Target, a GIY-YIG nuclease family protein: MTIAIGRWQFEGPYSHTSNLDNRSGVYAILDGRVDGMYWMIDIGESATVRARIENHDRANCWVRNQQGTLAVAVLYTPRFQQAGRRTIEQEIRSMYPLACGIR

Starting binder, a nanobody: QVQLVESGGGLVQAGGSLRLSCAASGSGVSNAPLGWYRQAPGKQRDFLAVIDHEGSTDYADSVKGRFTISRDNAKNTAYLQMNSLKVEDTAVYYCAAFLLRGEFKIYWGQGTQVTVSS

Predicted starting complex, target first:
Amino acid sequence: MTIAIGRWQFEGPYSHTSNLDNRSGVYAILDGRVDGMYWMIDIGESATVRARIENHDRANCWVRNQQGTLAVAVLYTPRFQQAGRRTIEQEIRSMYPLACGIR
Amino acid sequence: QVQLVESGGGLVQAGGSLRLSCAASGSGVSNAPLGWYRQAPGKQRDFLAVIDHEGSTDYADSVKGRFTISRDNAKNTAYLQMNSLKVEDTAVYYCAAFLLRGEFKIYWGQGTQVTVSS
């Protein structure tokens, strides 16, 4: 299952972190709301996406801003270093009004 | 399975204080953020405060400076210290646990009534 975020096809949305590989990627934190739409709360990048999400320092922000059910979508980037992942992250941040993770 | 049991509610005069407790138990709760919400009759459930397992906190603007959330990780218990209570604070107060490892899931307590009289 995939979801379009900007010009990329992210894997997910997932409601369970066991669906995530602990690999290099860009991740989106989504809120599945009663209108049947996903709303983006946060976007980030990590060399180890699953560990990052499970131990994220912005979890309080996600919780405060969710109105429905949290989910995660991921774009794995096996050939990217942090700079490449940050470029994708910043492009997506420029497209969406995000409540969390000011950068 | 997570269980949350709130206590400490009751009747208090305006200007008074109460301390609510939320005893949490179950798999995964020790690493989960714990939060307090309230719901007055006929209104939506409102966020008040959240604390993660490392002690970082966030508050709704409406209670900032009057309410303090804290956490005792040894007891898996969150507390809400409520000072300078107003009649408008009358509500059922709910504890919540937010599991973010494994299934993303919110567990709610059954609630405790706080009534502030003038």
């Amino acid at each position: 299952m995939t979801i379009a975020i900007g010009r990329w096809q992210f894997e997910g949305p997932y409601s369970h972190t066991s669906n995530l590989d602990n690999r290099s990627g860009v991740y989106a934190i989504l809120d599945g709301r009663v209108d049947g739409m996903y709303w983006m709360i946060d976007i980030g990048e990590s060399a180890t996406v699953r560990a990052r999400i499970e131990n994220h320092d912005r979890a309080n922000c996600w919780v405060r801003n969710q109105q429905g059910t949290l989910a995660v979508a991921v774009l794995y980037t096996p050939r990217f270093q942090q700079a490449g992942r940050r470029t994708i992250e910043q492009e997506i941040r420029s497209m969406y009004p995000l409540a969390c993770g000011i950068r | 399975q997570v269980q949350l049991v709130e206590s400490g509610g009751g009747l208090v005069q305006a200007g008074g204080s109460l301390r609510l407790s939320c005893a949490a138990s179950g798999s995964g709760v020790s690493n989960a953020p714990l939060g307090w919400y309230r719901q007055a009759p006929g209104k939506q459930r409102d966020f008040l405060a959240v604390i993660d397992h490392e002690g970082s906190t966030d508050y709704a603007d409406s209670v900032k400076g009057r309410f303090t959330i804290s956490r005792d990780n040894a007891k898996n218990t969150a507390y809400l210290q409520m000072n300078s209570l107003k009649v408008e604070d009358t509500a059922v107060y709910y504890c919540a646990a937010f599991l973010l490892r494994g299934e993303f899931k919110i567990y709610w307590g059954q609630g405790t009534q706080v009534t502030v009289s003038s």

Each chain is numbered sequentially, so nanobody positions do not follow an antibody numbering scheme. All structures and binding outcomes described here came from computational prediction rather than measurement.

The starting nanobody met two neighboring parts of the target. Its CDR2 and adjacent framework lay against the helical residues Asn60 and Arg64, with binder Asp58 forming a salt bridge to the arginine. Its CDR3 ran along target Ser15, His16 and Thr17, and also reached Glu54, Asn55, Ala59, Val63 and the strand from Leu70 to Val72. Each mutant was built from and compared with the template, the best design up to that point, which was initially the starting nanobody.

## Mutant 1: N31S

Binder Asn31, in CDR1, had no steady contact with the target. In summary, N31S was predicted to be neutral. Serine made no lasting contact either, so exchanging these small polar residues probably left the interface undisturbed. The template kept asparagine.

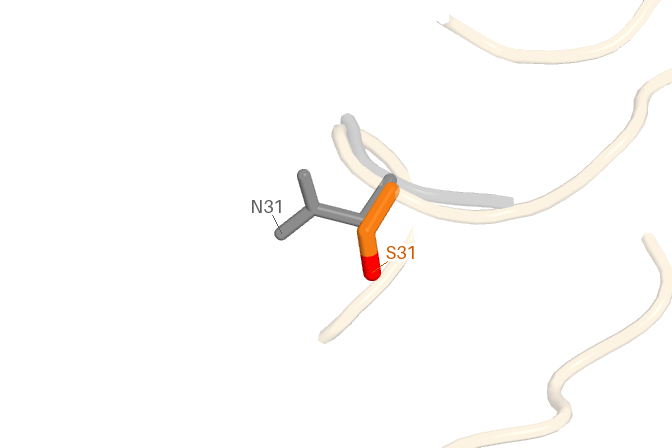
N31S is shown with no target residue near enough to draw; in the close-ups, the old side chain is gray, the new one orange and target residues blue. In every panel, a dashed line is a polar contact in that particular model; some don't hold up in repeat predictions, and the text doesn't count them.

## Mutant 2: G102K

Binder Gly102, in CDR3, hydrogen-bonded through its backbone to target Thr17. G102K could be called a heavy loser for predicted binding, and it was discarded. No reliable pose emerged, but a long, positive side chain may have been unwelcome near target Arg50.

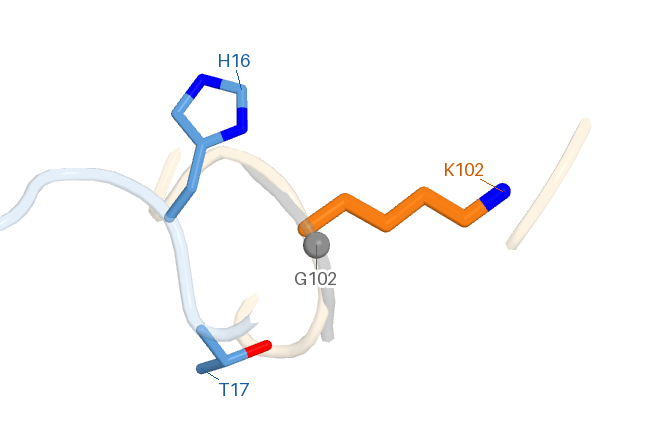
G102K is shown with target His16 and Thr17.

## Mutant 3: G102D and K105R

These CDR3 mutations replaced binder Gly102, bonded to target Thr17, and Lys105, which had no steady partner. The mutant seemed, in the prediction, to bind far less strongly than the template and was set aside.

Asp102 kept the backbone bonds and formed a salt bridge with target Arg50, but sat near the like charge of Glu54. Binder Arg105 found no partner, and Leu100 lost its contact with target Ala59. This mixture did not clearly explain so large a decline.

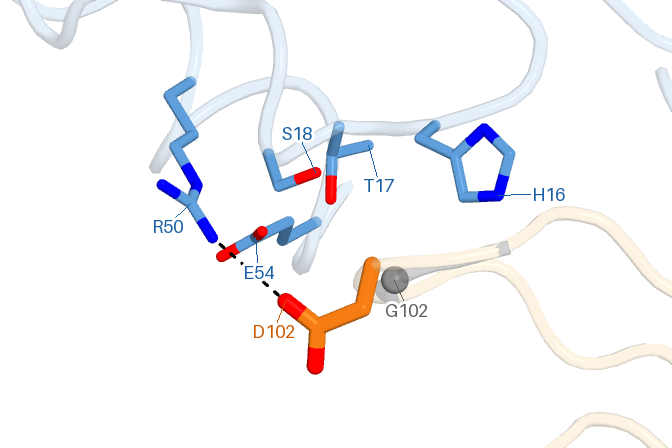
G102D is shown with target His16, Thr17, Ser18, Arg50 and Glu54.

## Mutant 4: F98L

Binder Phe98, in CDR3, rested against target Val63. The lesson of F98L was that predicted binding improved greatly, and the mutant became the template.

Leu98 packed against target Trp62, Val63 and Leu70. Binder Tyr37, in the framework, now touched target Val63 and hydrogen-bonded to its backbone, and binder Leu100 packed against target Glu54, although binder Phe104 lost its packing on target Ser15. The smaller, more flexible leucine probably fitted this hydrophobic patch better than a rigid ring, letting its neighbors settle closer.

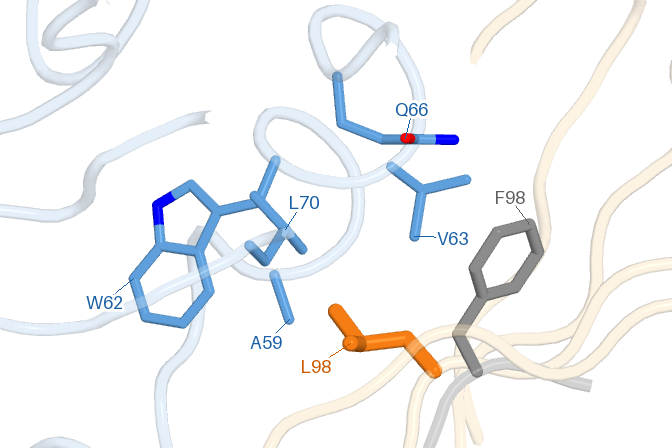
F98L is shown with target Ala59, Trp62, Val63, Gln66 and Leu70.

## Mutant 5: P33Y

Binder Pro33, in CDR1, only grazed target Ala59, Asn60 and Val63. Overall, P33Y was a predicted setback and was not kept.

Tyr33 packed against target Ala59 and hydrogen-bonded to the backbone of His56, while binder Gly102 gained bonds to target Ser18 and Glu54. However, binder Asp52, Asp58 and Leu98 lost their packing against target Asn60, Arg64 and Trp62, respectively. The large ring may have pushed the nanobody off the helix, costing more than the new bonds supplied.

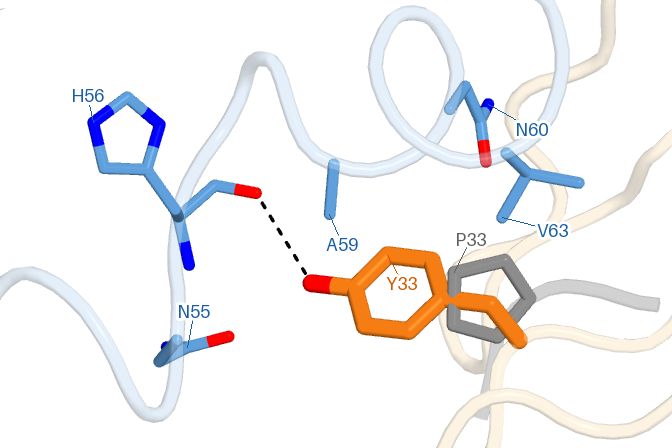
P33Y is shown with target Asn55, His56, Ala59, Asn60 and Val63.

## Mutant 6: G102D and K105R

In the Leu98 template, the backbone of binder Gly102 bonded to target His16 and Thr17, while binder Lys105 still lacked a partner. The pair counted as a winner for predicted binding, and both mutations entered the template.

The backbone of Asp102 bonded to target Thr17, Ser18 and Glu54, and binder Glu103 added a bond to Thr17. Arg105 remained free. The salt bridge to target Arg50, the nearby charge of Glu54 and the lost Ala59 contact all recurred from mutant 3, so they did not explain the reversal. Leu98 may have positioned the loop for fuller backbone bonding. Neither mutation was tested alone, but the pair's effect clearly depended on its background.

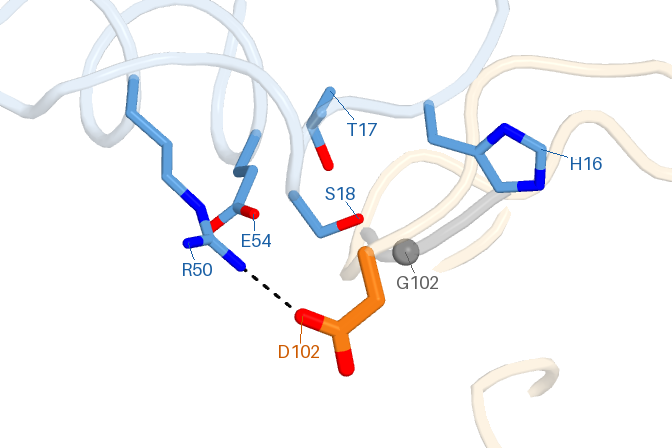
G102D is shown in the Leu98 background with target His16, Thr17, Ser18, Arg50 and Glu54.

## Mutant 7: H53S and R101K

Binder His53, in CDR2, had no steady contact, whereas Arg101, in CDR3, hydrogen-bonded to target Asn55. The mutant appeared to bind about as strongly as the template in the model, and neither change was adopted. Ser53 stayed free, and Lys101 merely brushed target Thr17 and Glu54. The lost bond to Asn55 was probably worth little.

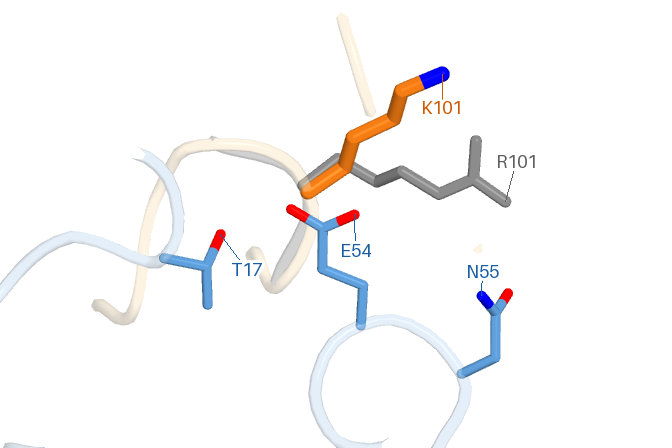
R101K is shown with target Thr17, Glu54 and Asn55.

## Mutant 8: L98I

Binder Leu98 packed against target Val63 and Leu70 in this template. The finding for L98I was that predicted binding deteriorated sharply, so leucine stayed. The mutant had no dependable pose. Isoleucine matches leucine in size but branches closer to the backbone, which suggested that this site demanded a particular shape as well as hydrophobicity.

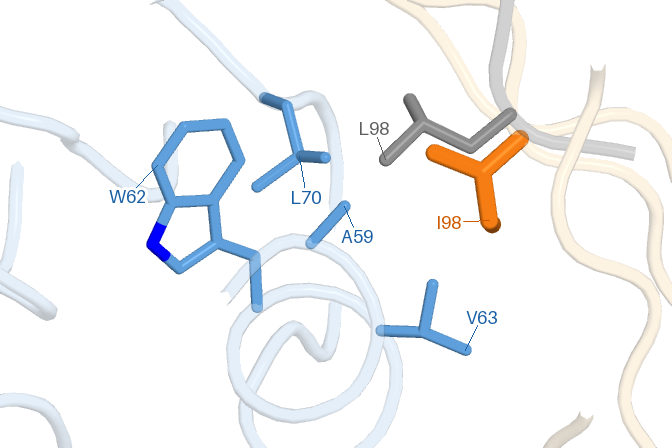
L98I is shown with target Ala59, Trp62, Val63 and Leu70.

## Mutant 9: L99I and L100T

In CDR3, binder Leu99 had no steady contact, while Leu100 packed against target Glu54 and Trp62 and bonded through its backbone to Thr17. Taken together, the mutations were a predicted improvement, and both joined the template.

Ile99 remained off the target. Thr100 gave up Trp62, kept the other contacts and added a hydrogen bond to the backbone of target Glu54. Binder Pro33 gained packing on target Ala59, while binder Arg101 lost its bond to target Asn55. The new hydrogen bond or a subtle change in loop shape may have helped, but this pair could not distinguish them.

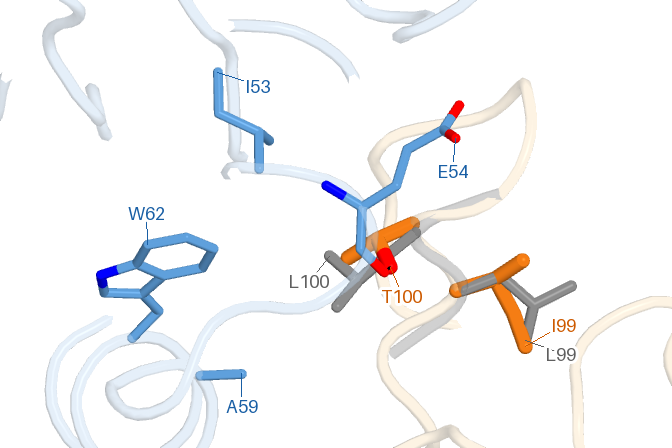
L100T and L99I are shown with target Ile53, Glu54, Ala59 and Trp62.

## Mutant 10: I51P and D102N

Binder Ile51, in CDR2, lightly touched target Asn60, and binder Asp102 combined its backbone bonds with the salt bridge to target Arg50. This pair was judged a clear loser, with a large fall in predicted binding, and was dropped.

Asn102 kept the backbone bonds but offered Arg50 only a neutral hydrogen bond. Pro51 gained a backbone bond to target Asn60, yet binder Val50 and Asp52 lost packing on target Val63 and Asn60, respectively. Distortion of CDR2 by proline, loss of the charge pair, or both could have been responsible.

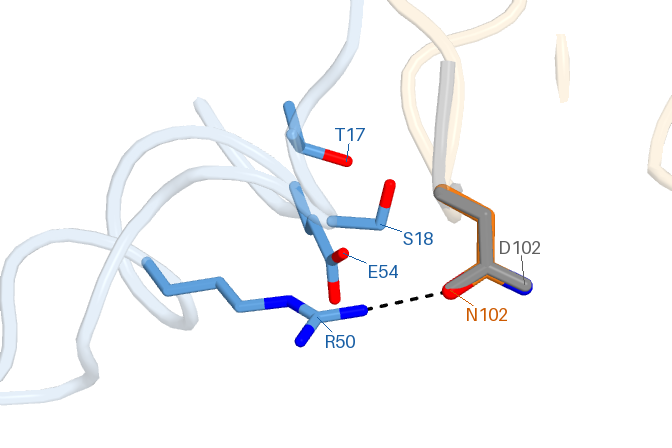
D102N is shown with target Thr17, Ser18, Arg50 and Glu54.

## Mutant 11: F104Y

Binder Phe104, in CDR3, sat in a pocket of target Thr17, Ile29, Ile53, Trp62, Leu70, Ala71 and Val72, with its backbone bonded to Ser15. F104Y was expected to bind less strongly than the template and was not retained. Tyrosine made the same contacts, so these did not explain the decline. Its hydroxyl probably paid a price for entering a largely nonpolar pocket without a hydrogen-bonding partner.

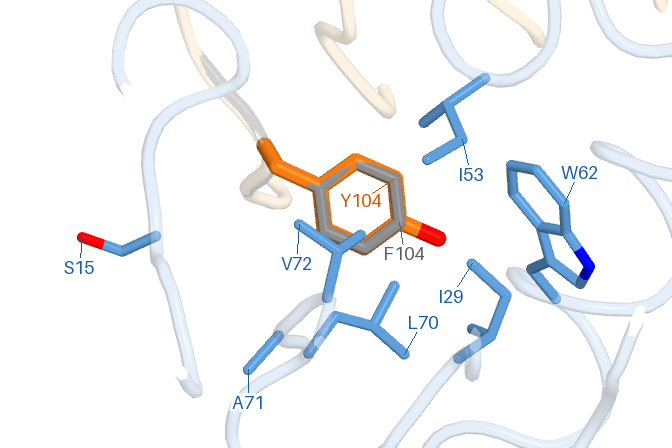
F104Y is shown with target Ser15, Ile29, Ile53, Trp62, Leu70, Ala71 and Val72.

## Mutant 12: I51A

Binder Ile51 made only glancing contact with target Asn60. The result for I51A was that predicted binding held steady, and the template was unchanged. Alanine touched Asn60 just as lightly. The isoleucine side chain therefore seemed dispensable for binding, and any harm from proline in mutant 10 more likely involved the backbone.

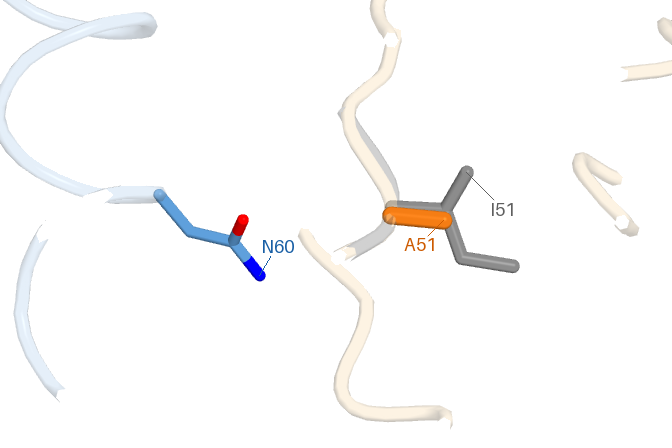
I51A is shown with target Asn60.

## Mutant 13: T57N and T100R

Binder Thr57, in CDR2, skimmed target Asn60, while binder Thr100 bonded to target Thr17 and Glu54. On balance, the pair was a neutral change in the prediction and was not carried forward.

Asn57 remained marginal. Arg100 kept the Thr17 bond, hydrogen-bonded to the backbones of target Ile53, Glu54 and His56, and packed against Glu54 and Asn55. The cost of immobilizing and dehydrating a long, charged side chain may have offset these extra bonds.

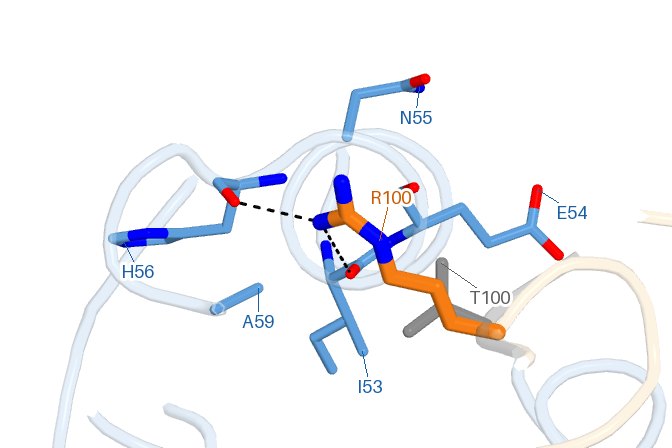
T100R is shown with target Ile53, Glu54, Asn55, His56 and Ala59.

## Mutant 14: L98W and F104L

Binder Leu98 lay against target Trp62, Val63 and Leu70, and binder Phe104 filled the adjoining pocket. The combination ranked as a severe loser for predicted binding and was rejected. No trustworthy pose was found. Tryptophan may have crowded the first site and leucine underfilled the second, although their effects were not separated.

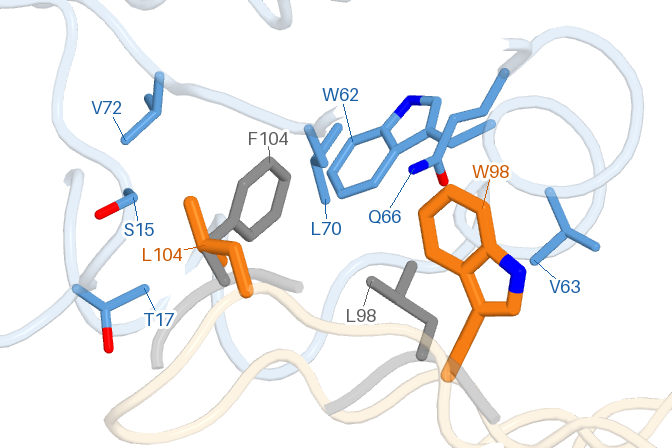
F104L and L98W are shown with target Ser15, Thr17, Trp62, Val63, Gln66, Leu70 and Val72.

## Mutant 15: V50Y and I106F

Binder Val50, in CDR2, packed against target Asn60 and Val63, and binder Ile106, in CDR3, against target Gln66 and Leu70. The modelled mutant seemed to bind much less strongly than the template, which kept both original residues.

Tyr50 hydrogen-bonded to target Asn60 but left Val63, which Phe106 now reached. Binder Asp52 lost its packing on Asn60, binder Ser56 its bond to that residue, and binder Pro33 its contact with target Ala59. One or both rings probably displaced the nanobody from the helix.

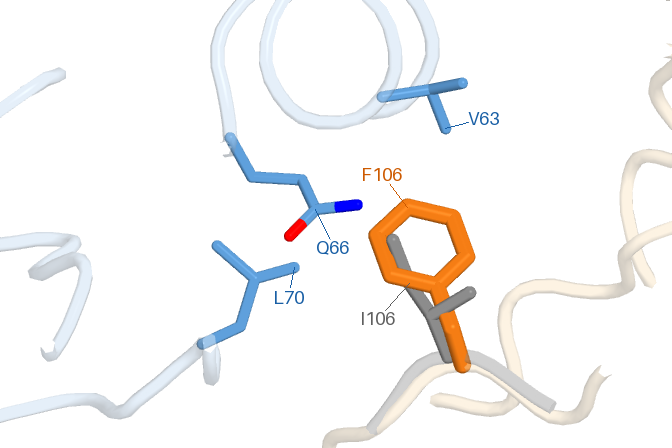
I106F is shown with target Val63, Gln66 and Leu70.

## Mutant 16: T57A and Y59F

In CDR2, binder Thr57 scarcely touched target Asn60, and binder Tyr59 bonded through its backbone to target Arg64. The conclusion for this pair was that predicted binding stayed level, and neither mutation was kept. Ala57 and Phe59 preserved the same contacts, presumably because neither removed hydroxyl had been gripping the target.

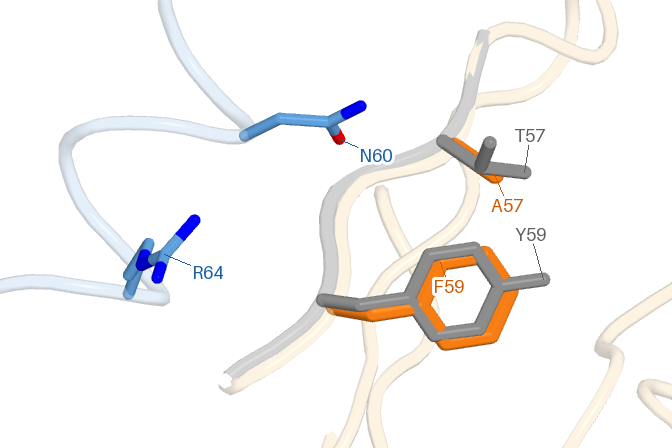
Y59F and T57A are shown with target Asn60 and Arg64.

## Mutant 17: T57S and R101T

Binder Thr57 lay at the fringe of target Asn60, and binder Arg101 now only brushed target Thr17 and Glu54. In sum, the computed effect was neutral, and the template stood. Ser57 and Thr101 made equally faint contacts. As in mutants 7, 13 and 16, these positions appeared too peripheral for side-chain identity to matter much.

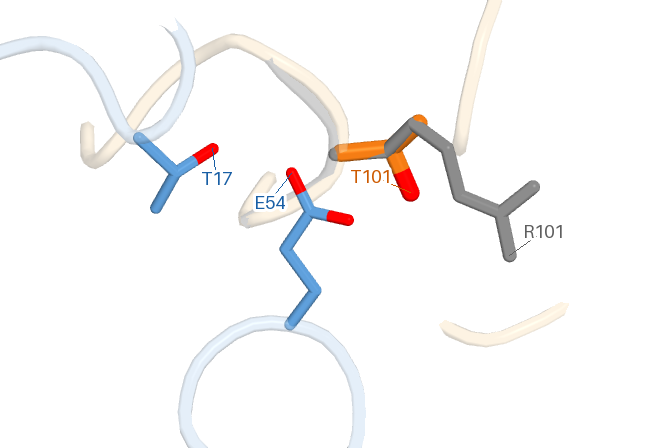
R101T is shown with target Thr17 and Glu54.

## Mutant 18: D52F and T100D

Binder Asp52, in CDR2, packed against target Asn60 and bonded to it through the backbone, while binder Thr100 lay against target Glu54. The pair proved a major loser for predicted binding and was abandoned. The mutant could not be placed on the target with confidence. Phe52 may have crowded Asn60, or Asp100 may have been repelled by Glu54, but neither was tested alone.

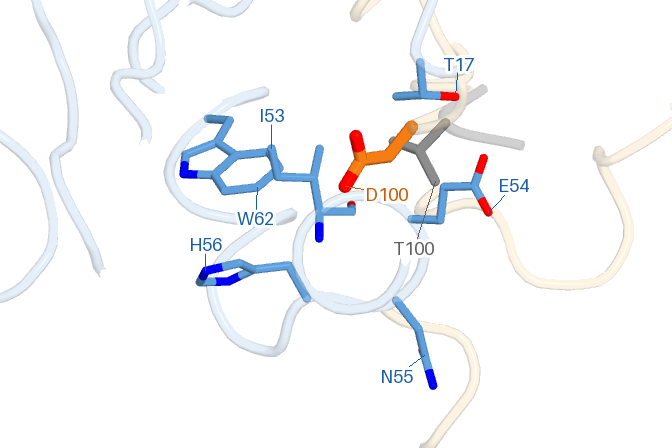
T100D, laid onto the template's pose, is shown with target Thr17, Ile53, Glu54, Asn55, His56 and Trp62.

## Mutant 19: T100L

Binder Thr100 bonded to target Thr17 and to the backbone of Glu54, against which it also packed. T100L was predicted to bind about as strongly as the template, so threonine remained.

Leucine kept the Thr17 bond and the Glu54 packing, and traded the other hydrogen bond for contact with target Trp62. Because this reversal cost little, the gain in mutant 9 could not be assigned to threonine alone. Ile99 may have contributed indirectly.

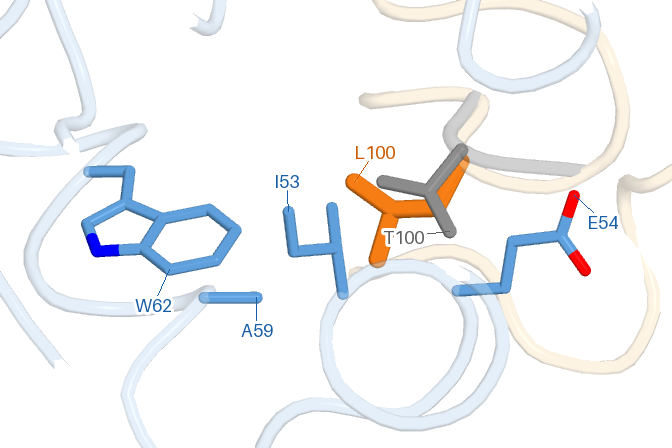
T100L is shown with target Ile53, Glu54, Ala59 and Trp62.

## The resulting design

The best design was mutant 9, which carried F98L, L99I, L100T, G102D and K105R, all in CDR3. Its interface was modelled with confidence, and its predicted binding was far better than that of the starting nanobody.

Final sequence: QVQLVESGGGLVQAGGSLRLSCAASGSGVSNAPLGWYRQAPGKQRDFLAVIDHEGSTDYADSVKGRFTISRDNAKNTAYLQMNSLKVEDTAVYYCAALITRDEFRIYWGQGTQVTVSS

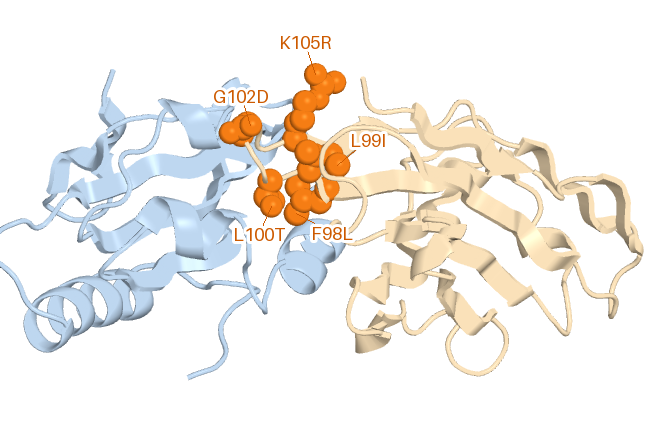
The whole final complex is shown with the target in pale blue, the binder in pale orange and the side chains that differ from the start as orange spheres.

## What the target wanted

The predictions favored two hydrophobic anchors of precise shape. Binder position 98 preferred leucine against target Trp62, Val63 and Leu70, with phenylalanine and isoleucine both far poorer. Position 104 preferred phenylalanine to tyrosine in the adjoining nonpolar pocket.

Around these anchors, the CDR3 backbone bonded to target Ser15, Thr17 and Ser18. Aspartate at binder position 102, facing target Arg50, was favored in company with Arg105, but only once Leu98 was present. Binder position 100 accepted threonine, leucine or arginine, and positions 31, 53, 57 and 101 tolerated every replacement tried.

Along the target helix, the favored designs kept compact binder residues at positions 33, 50 and 52, with Tyr37 against target Val63 and Asp58 paired with target Arg64. The predictions argued against lysine at binder position 102 and tyrosine at 33. On the weaker evidence of paired mutations, they also discouraged aromatic rings at 50, 52 and 106, proline at 51, tryptophan at 98, aspartate at 100, asparagine at 102 and leucine at 104.